A minibinder against a DUF2795 domain-containing protein

The target is a DUF2795 domain-containing protein from a Thermoleophilaceae bacterium.

Target sequence: MVQETPLEIVTKYAQGLYWPMDKPIALQELQRRGAPEEVLQIIRDMPQERITGPHQIQNALRQHPLKKYPTWSTHRA

Starting binder sequence: SEEEIQERLEEAYDDVVPEAKRIVYRRIRNGQLGPGSAAGLSDEQILILIDQEVARLWQERAPSILARIIREVLNS

Predicted complex (target, then binder):
Amino acid sequence: MVQETPLEIVTKYAQGLYWPMDKPIALQELQRRGAPEEVLQIIRDMPQERITGPHQIQNALRQHPLKKYPTWSTHRA
Amino acid sequence: SEEEIQERLEEAYDDVVPEAKRIVYRRIRNGQLGPGSAAGLSDEQILILIDQEVARLWQERAPSILARIIREVLNS
């Protein structure tokens, strides 16, 4: 099973949007682009209320233990 | 393997980030030498500029970086 990295996720879903965005607006735009619900939940759980761009999202994805993400072969928990 | 390609791609992205920061801070510094200094930029505004520069550099470089990584993986 192919595992998407945080970089691949933000490249696919966050590229080309107008940053910064308030978190609710960013979630709406990413959902519109088809981002998985697990990704949206990780972003929702971010402490920031305004998202500065794809790099910030990538960091949030990397820091999250992926408990809300489908289990990938390299990340058991 | 795809995992190796993705890992190397992530590393290359991490190398772009410090360069993007240097470019942004250099531009701020150059603007601070002029009469309309960038004084008063918030931490958030700086992060926005850095994010934009990361995206620009990555868009410019990623095709070449990916091609190189694929060649390296195929030749290993």
């Amino acid at each position: 099973m192919v595992q998407e990295t945080p970089l691949e996720i933000v490249t696919k879903y966050a590229q080309g949007l107008y940053w910064p965005m308030d978190k609710p607006i960013a979630l709406q735009e990413l959902q519109r682009r088809g981002a998985p619900e697990e990704v949206l939940q990780i972003i929702r759980d971010m402490p920031q209320e305004r998202i500065t761009g794809p790099h910030q999202i990538q960091n949030a994805l990397r820091q999250h233990p992926l408990k809300k993400y489908p289990t990938w072969s390299t990340h058991r928990a | 393997s795809e995992e190796e390609i993705q890992e190397r791609l992530e590393e290359a992205y991490d190398d772009v980030v410090p360069e993007a920061k240097r470019i942004v801070y250099r531009r701020i510094r150059n603007g601070q030498l002029g009469p309309g200094s960038a004084a008063g930029l918030s931490d958030e505004q700086i992060l926005i500029l850095i994010d934009q520069e990361v995206a620009r550099l990555w868009q410019e470089r990623a095709p070449s970086i990916l091609a190189r990584i694929i060649r390296e993986v195929l030749n290993s």

All the structures and binding outcomes described here come from computation, and none has been measured.

The first design combines Tyr13Leu and Glu44Arg. Tyr13, in the binder's first helix, rests against the target's Leu7 and Gln58, while Glu44, in the second helix, forms a salt bridge with the target's Arg50. The pair is predicted to be a step back from the starting binder, and no reliable bound arrangement emerges. Losing the aromatic ring could be responsible, as could placing a positive charge beside Arg50, but the two effects cannot be separated.

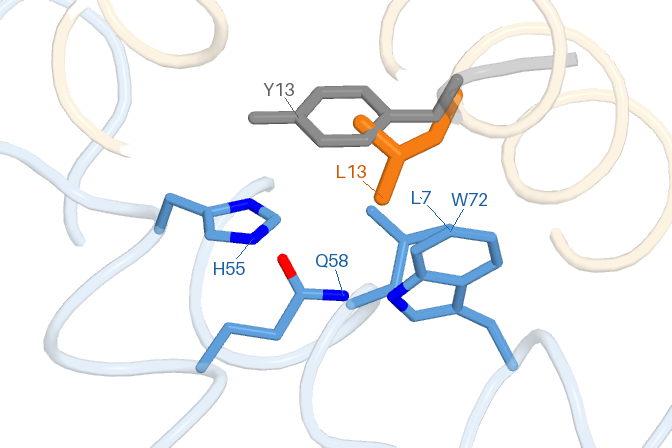
Tyr13Leu near the target's Leu7, His55 and Gln58, with the old side chain gray, the new one orange and target residues blue. Only one of the repeated predictions is pictured each time, with dashes for its possible hydrogen bonds; the text goes by what most predictions agree on, which may be fewer bonds.

Tyr13Glu changes only the tyrosine that lies against Leu7 and Gln58 of the target. In a word, the prediction is worse. The binder again finds no convincing placement, probably because a charged carboxylate is a poor substitute for a ring beside nonpolar leucine.

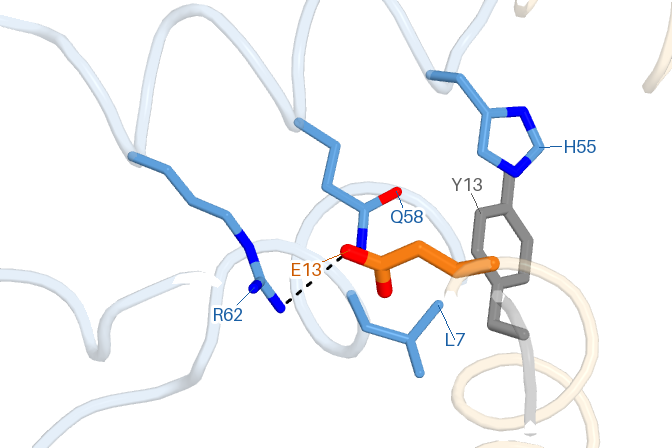
Tyr13Glu with the target's Leu7, His55, Gln58 and Arg62.

Ile48Val shortens a second-helix side chain that touches the target's Pro20 and Thr52. With this swap, the complex is expected to form more readily, and it is kept. Valine retains the contact with Thr52, and the binder's Val54 now meets the target's His55. The smaller side chain may let the helix settle more snugly.

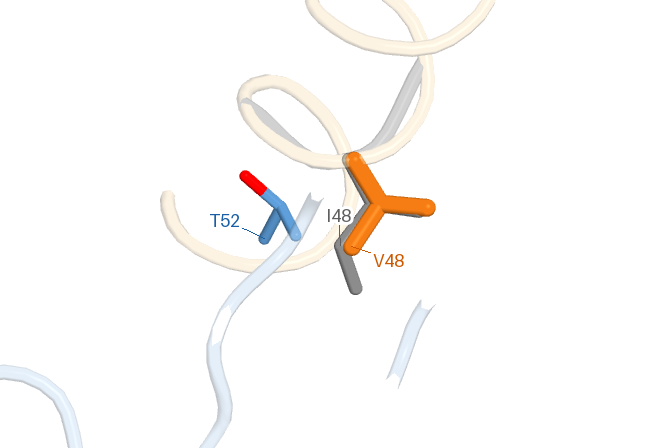
Ile48Val beside the target's Thr52, with the old binder laid onto the new pose.

Leu9Asn replaces a first-helix leucine that only grazes the target's Leu7. The model ranks it far below the best design so far and cannot place it with confidence. So light a contact hardly explains the loss. Leucine may also support the binder's own fold, which polar, helix-disfavoring asparagine would do poorly.

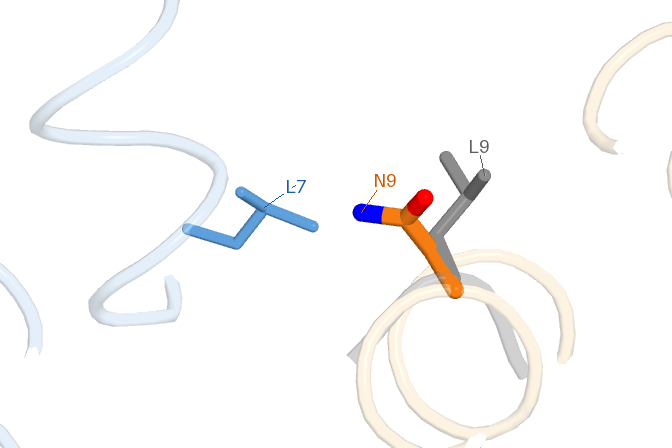
Leu9Asn near the target's Leu7, with the variant laid onto the earlier design's pose.

Asp14Gln removes the first helix's salt bridge to the target's Arg62. The computed verdict is better, and the swap is carried forward. Glutamine lies against Arg62 and hydrogen-bonds to the target's Gln58, while the binder's Glu10 shifts its packing from the target's Thr5 to Pro6. The extra reach seems to be worth more than the charge.

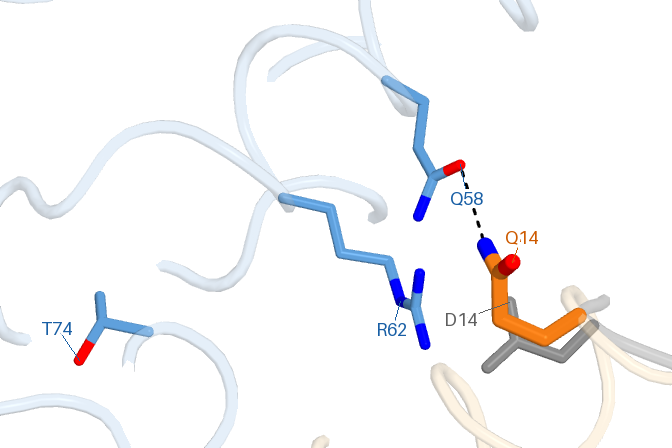
Asp14Gln with the target's Gln58, Arg62 and Thr74.

Leu47Asp alters a second-helix residue that leans on the target's Thr52. If the binder takes this swap, the complex is predicted to form far less readily. No dependable pose remains. Aspartate offers little nonpolar surface, and covering its charge at the interface would probably be costly.

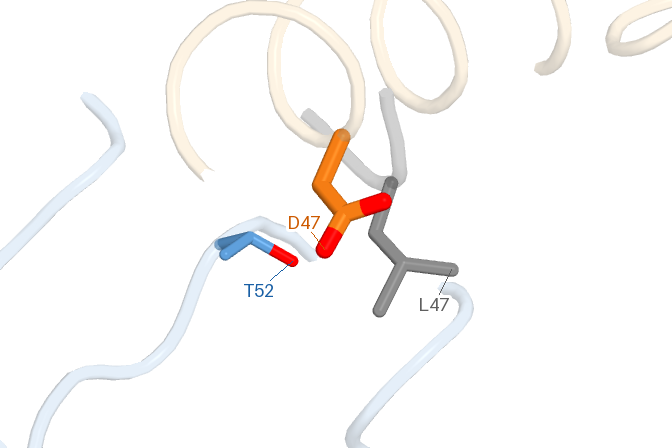
Leu47Asp beside the target's Thr52.

Glu2Lys and Gln6Arg come together near the start of the first helix. The binder's Glu2 has no lasting contact with the target, and its Gln6 touches the target's Glu8. The result is a predicted improvement on the best design so far, and both swaps stay. Arg6 forms a salt bridge with Glu8, lies against Thr5 and hydrogen-bonds to the backbone of Gln3. The binder's Glu7 also gains contact with the target's Trp72. Lys2 makes no steady contact, so arginine offers the more visible explanation, although neither swap is tested alone.

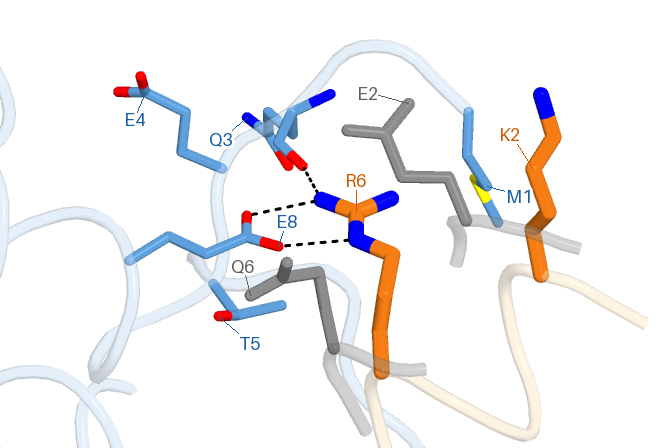
Gln6Arg and Glu2Lys with the target's Met1, Gln3, Glu4, Thr5 and Glu8.

Glu10Asn changes a well-connected first-helix residue. The glutamate hydrogen-bonds to the target's Thr5, Gln58 and Leu7 backbone, and fits against Thr5, Pro6 and Leu7. The modelled outcome is much worse, with no trustworthy pose. A carboxylate is well suited to accepting hydrogen bonds from the exposed backbone at the start of a target helix, and a shorter, neutral amide probably cannot maintain this network.

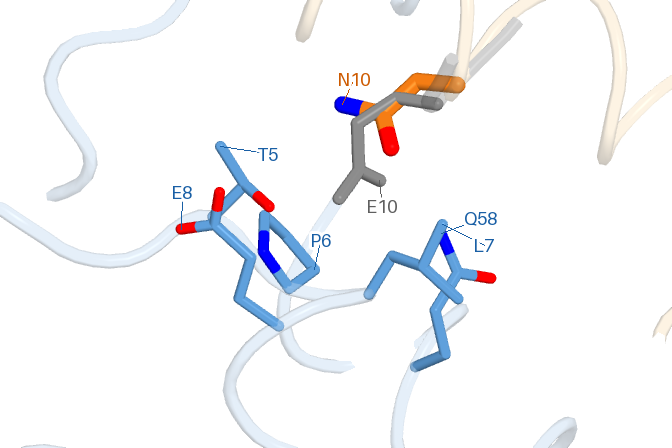
Glu10Asn with the target's Thr5, Pro6, Leu7, Glu8 and Gln58, the variant laid onto the earlier design's pose.

Arg6Lys is paired with Tyr13Val. The binder's Arg6 engages the target's Gln3, Thr5 and Glu8, and its Tyr13 at this stage touches Leu7, His55 and Gln58. With both swaps, the complex is expected to form much less readily, and its geometry becomes uncertain. Lysine keeps the charge but has less scope for hydrogen bonding, and valine covers far less surface than tyrosine. Either could contribute.

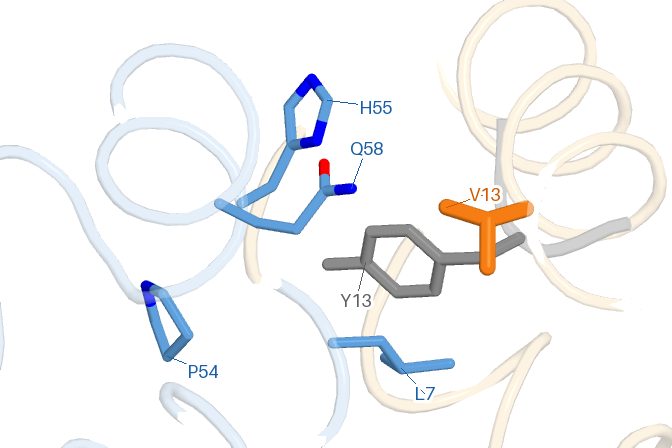
Tyr13Val with the target's Leu7, Pro54, His55 and Gln58, the variant laid onto the earlier design's pose.

Glu3Met and Ser76Gln lie at opposite ends of the binder, in the first helix and the terminal loop, where neither original residue has a steady contact with the target. The pair is computed to improve on the best design so far and is retained. The new residues make no steady contacts either, so the interface does not explain the gain.

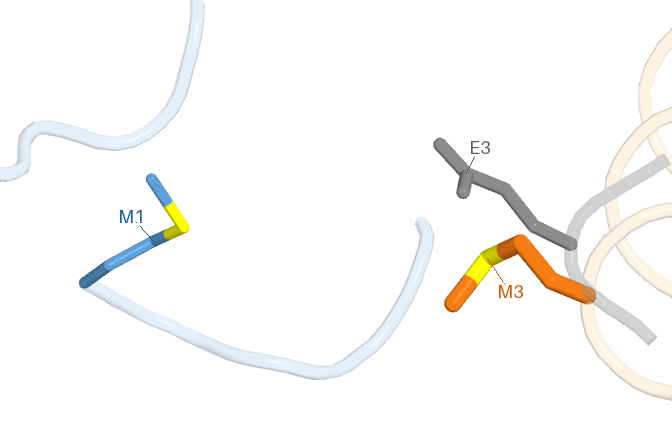
Glu3Met near the target's Met1.

Ala55Asn enlarges a second-helix residue that has no consistent contact with the target. The prediction, in a word, is better, and this swap also stays. Asparagine reaches the target's Pro54, and the binder's Asp51 gains a hydrogen bond to the target's Thr52. The larger side chain plausibly extends the patch already held by the second helix.

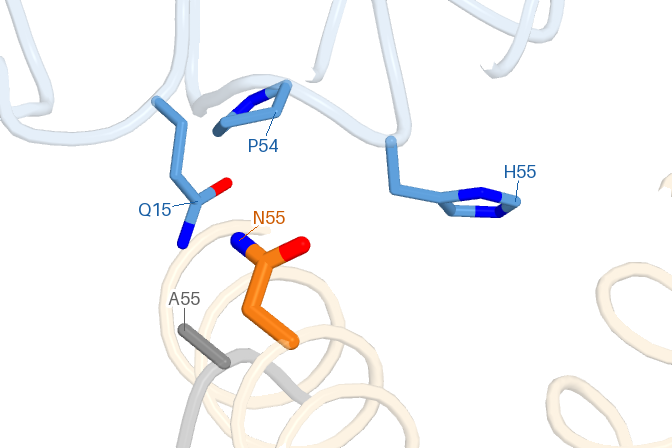
Ala55Asn with the target's Gln15, Pro54 and His55.

Tyr13Trp puts a larger ring system at the binder position that rests on the target's Leu7 and Gln58. Complex formation is predicted to become far less favorable, and no clear binding mode is found. Since both tryptophan and glutamate fall short here, the site appears to need tyrosine's particular size and shape, and aromatic character alone is not enough.

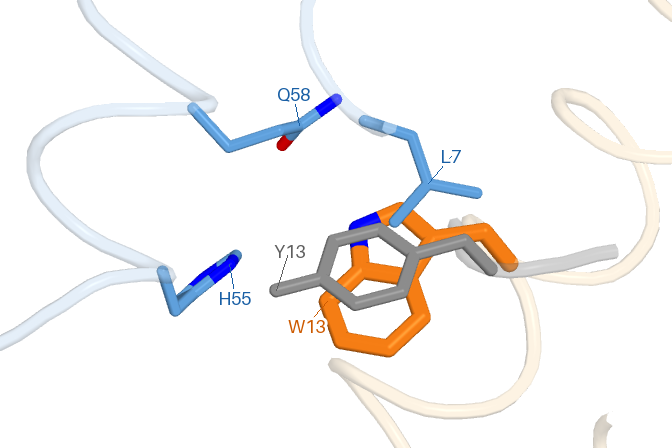
Tyr13Trp with the target's Leu7, His55 and Gln58, the variant laid onto the earlier design's pose.

Glu10Gln and Leu47Gln introduce an amide into each helix. The binder's Glu10 engages the target's Thr5, Pro6, Leu7 and Gln58, and its Leu47 touches Thr52. The model registers a large regression from the best design so far and gives no reliable pose. The result fits a need for a carboxylate at position 10, a nonpolar group at position 47, or both, but cannot distinguish among them.

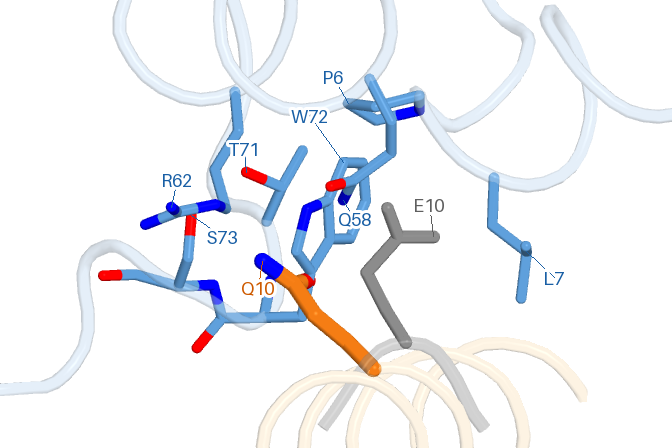
Glu10Gln with the target's Pro6, Leu7, Gln58, Arg62 and Trp72, the variant laid onto the earlier design's pose.

Val48Thr exchanges a methyl group for a hydroxyl on a binder side chain that by now touches both Pro20 and Thr52 of the target. The computed effect is roughly neutral, and valine stays. Threonine keeps the Pro20 contact and loses the one with Thr52. Compact size may matter more here than a wholly nonpolar surface.

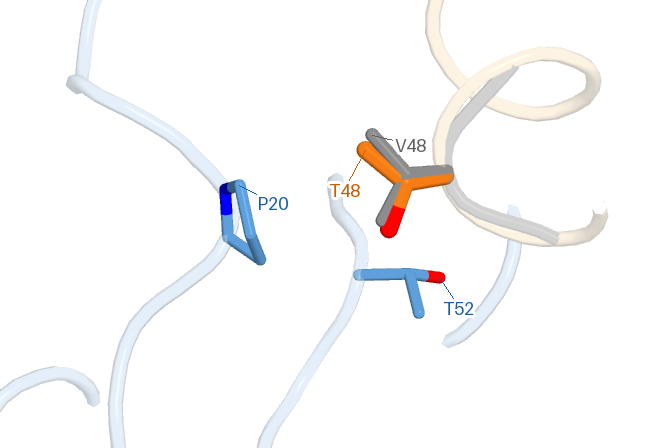
Val48Thr with the target's Pro20 and Thr52.

Gln14Glu restores a negative charge where the binder's glutamine hydrogen-bonds to the target's Gln58 and Arg62 and lies along the latter. The complex is expected to form about as readily, so glutamine is retained. Glutamate still rests against Arg62 and forms a salt bridge with it, but the Gln58 bond disappears, as does the bond from the binder's Asp51 to the target's Thr52. These changes seem to cancel, supporting the idea that length matters more than charge here.

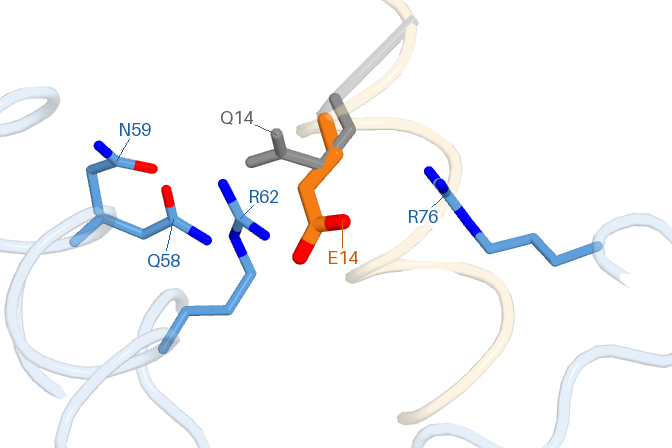
Gln14Glu with the target's Gln58, Asn59, Arg62 and Arg76.

Gln14Tyr places a ring at that same binder position, replacing the amide bonded to the target's Gln58 and Arg62. The predicted outcome is far worse. Tyrosine touches both residues but hydrogen-bonds to neither. The neighboring Tyr13 gains hydrogen bonds to the target's His55 and Gln58, yet the binder's Glu10 loses its hold on Gln58 and Pro6, and its Arg6 loses contact with Thr5. The bulky ring appears to disturb interactions more valuable than those it creates.

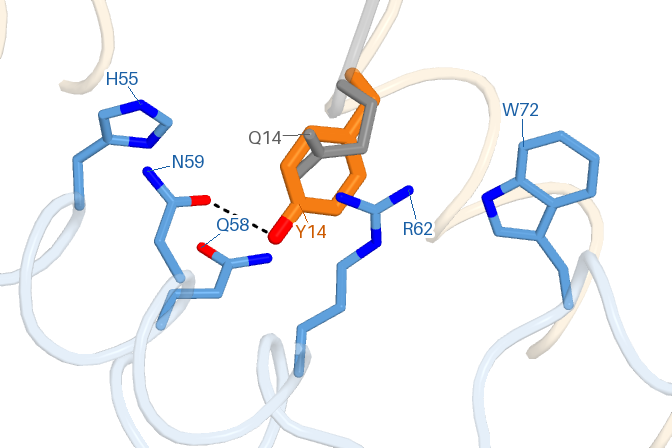
Gln14Tyr with the target's His55, Gln58, Asn59, Arg62 and Trp72.

The best design overall carries Glu2Lys, Glu3Met, Gln6Arg, Asp14Gln, Ile48Val, Ala55Asn and Ser76Gln. It is predicted to bind far better than the starting design, with a confidently modelled interface.

Final binder sequence: SKMEIRERLEEAYQDVVPEAKRIVYRRIRNGQLGPGSAAGLSDEQILVLIDQEVNRLWQERAPSILARIIREVLNQ

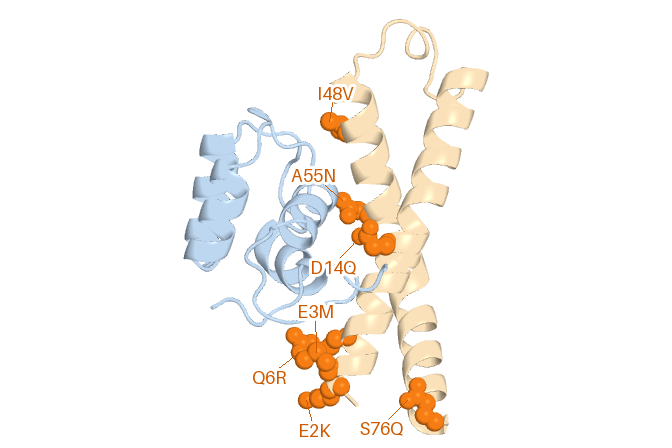
The final complex, with the target pale blue, the binder pale orange and the side chains that differ from the start as orange spheres.

The predictions favor a binder whose first helix surrounds the target's Leu7 and Gln58. They call for leucine at position 9, glutamate at 10 for its hydrogen-bond network, tyrosine at 13 for its fit, and a polar side chain of glutamine's or glutamate's length at 14 to meet Arg62. Arginine at 6 complements the target's Glu8, though its benefit is seen only alongside another swap.

On the second helix, the predictions favor nonpolar leucine at 47 against the target's Thr52, compact valine or threonine at 48 near Pro20, and asparagine at 55 against Pro54. The modelled interface also includes the binder's Glu44 paired with Arg50, Asp51 bonded to Thr52 and the backbone of Gly53, His55 and Gln56, Val17 and Val54 against His55, and Trp58 against Leu7, none of them varied alone. The changes to avoid, on these predictions, are asparagine at 9 or 10, a carboxylate at 13 or 47, and extra ring bulk at 13 or 14.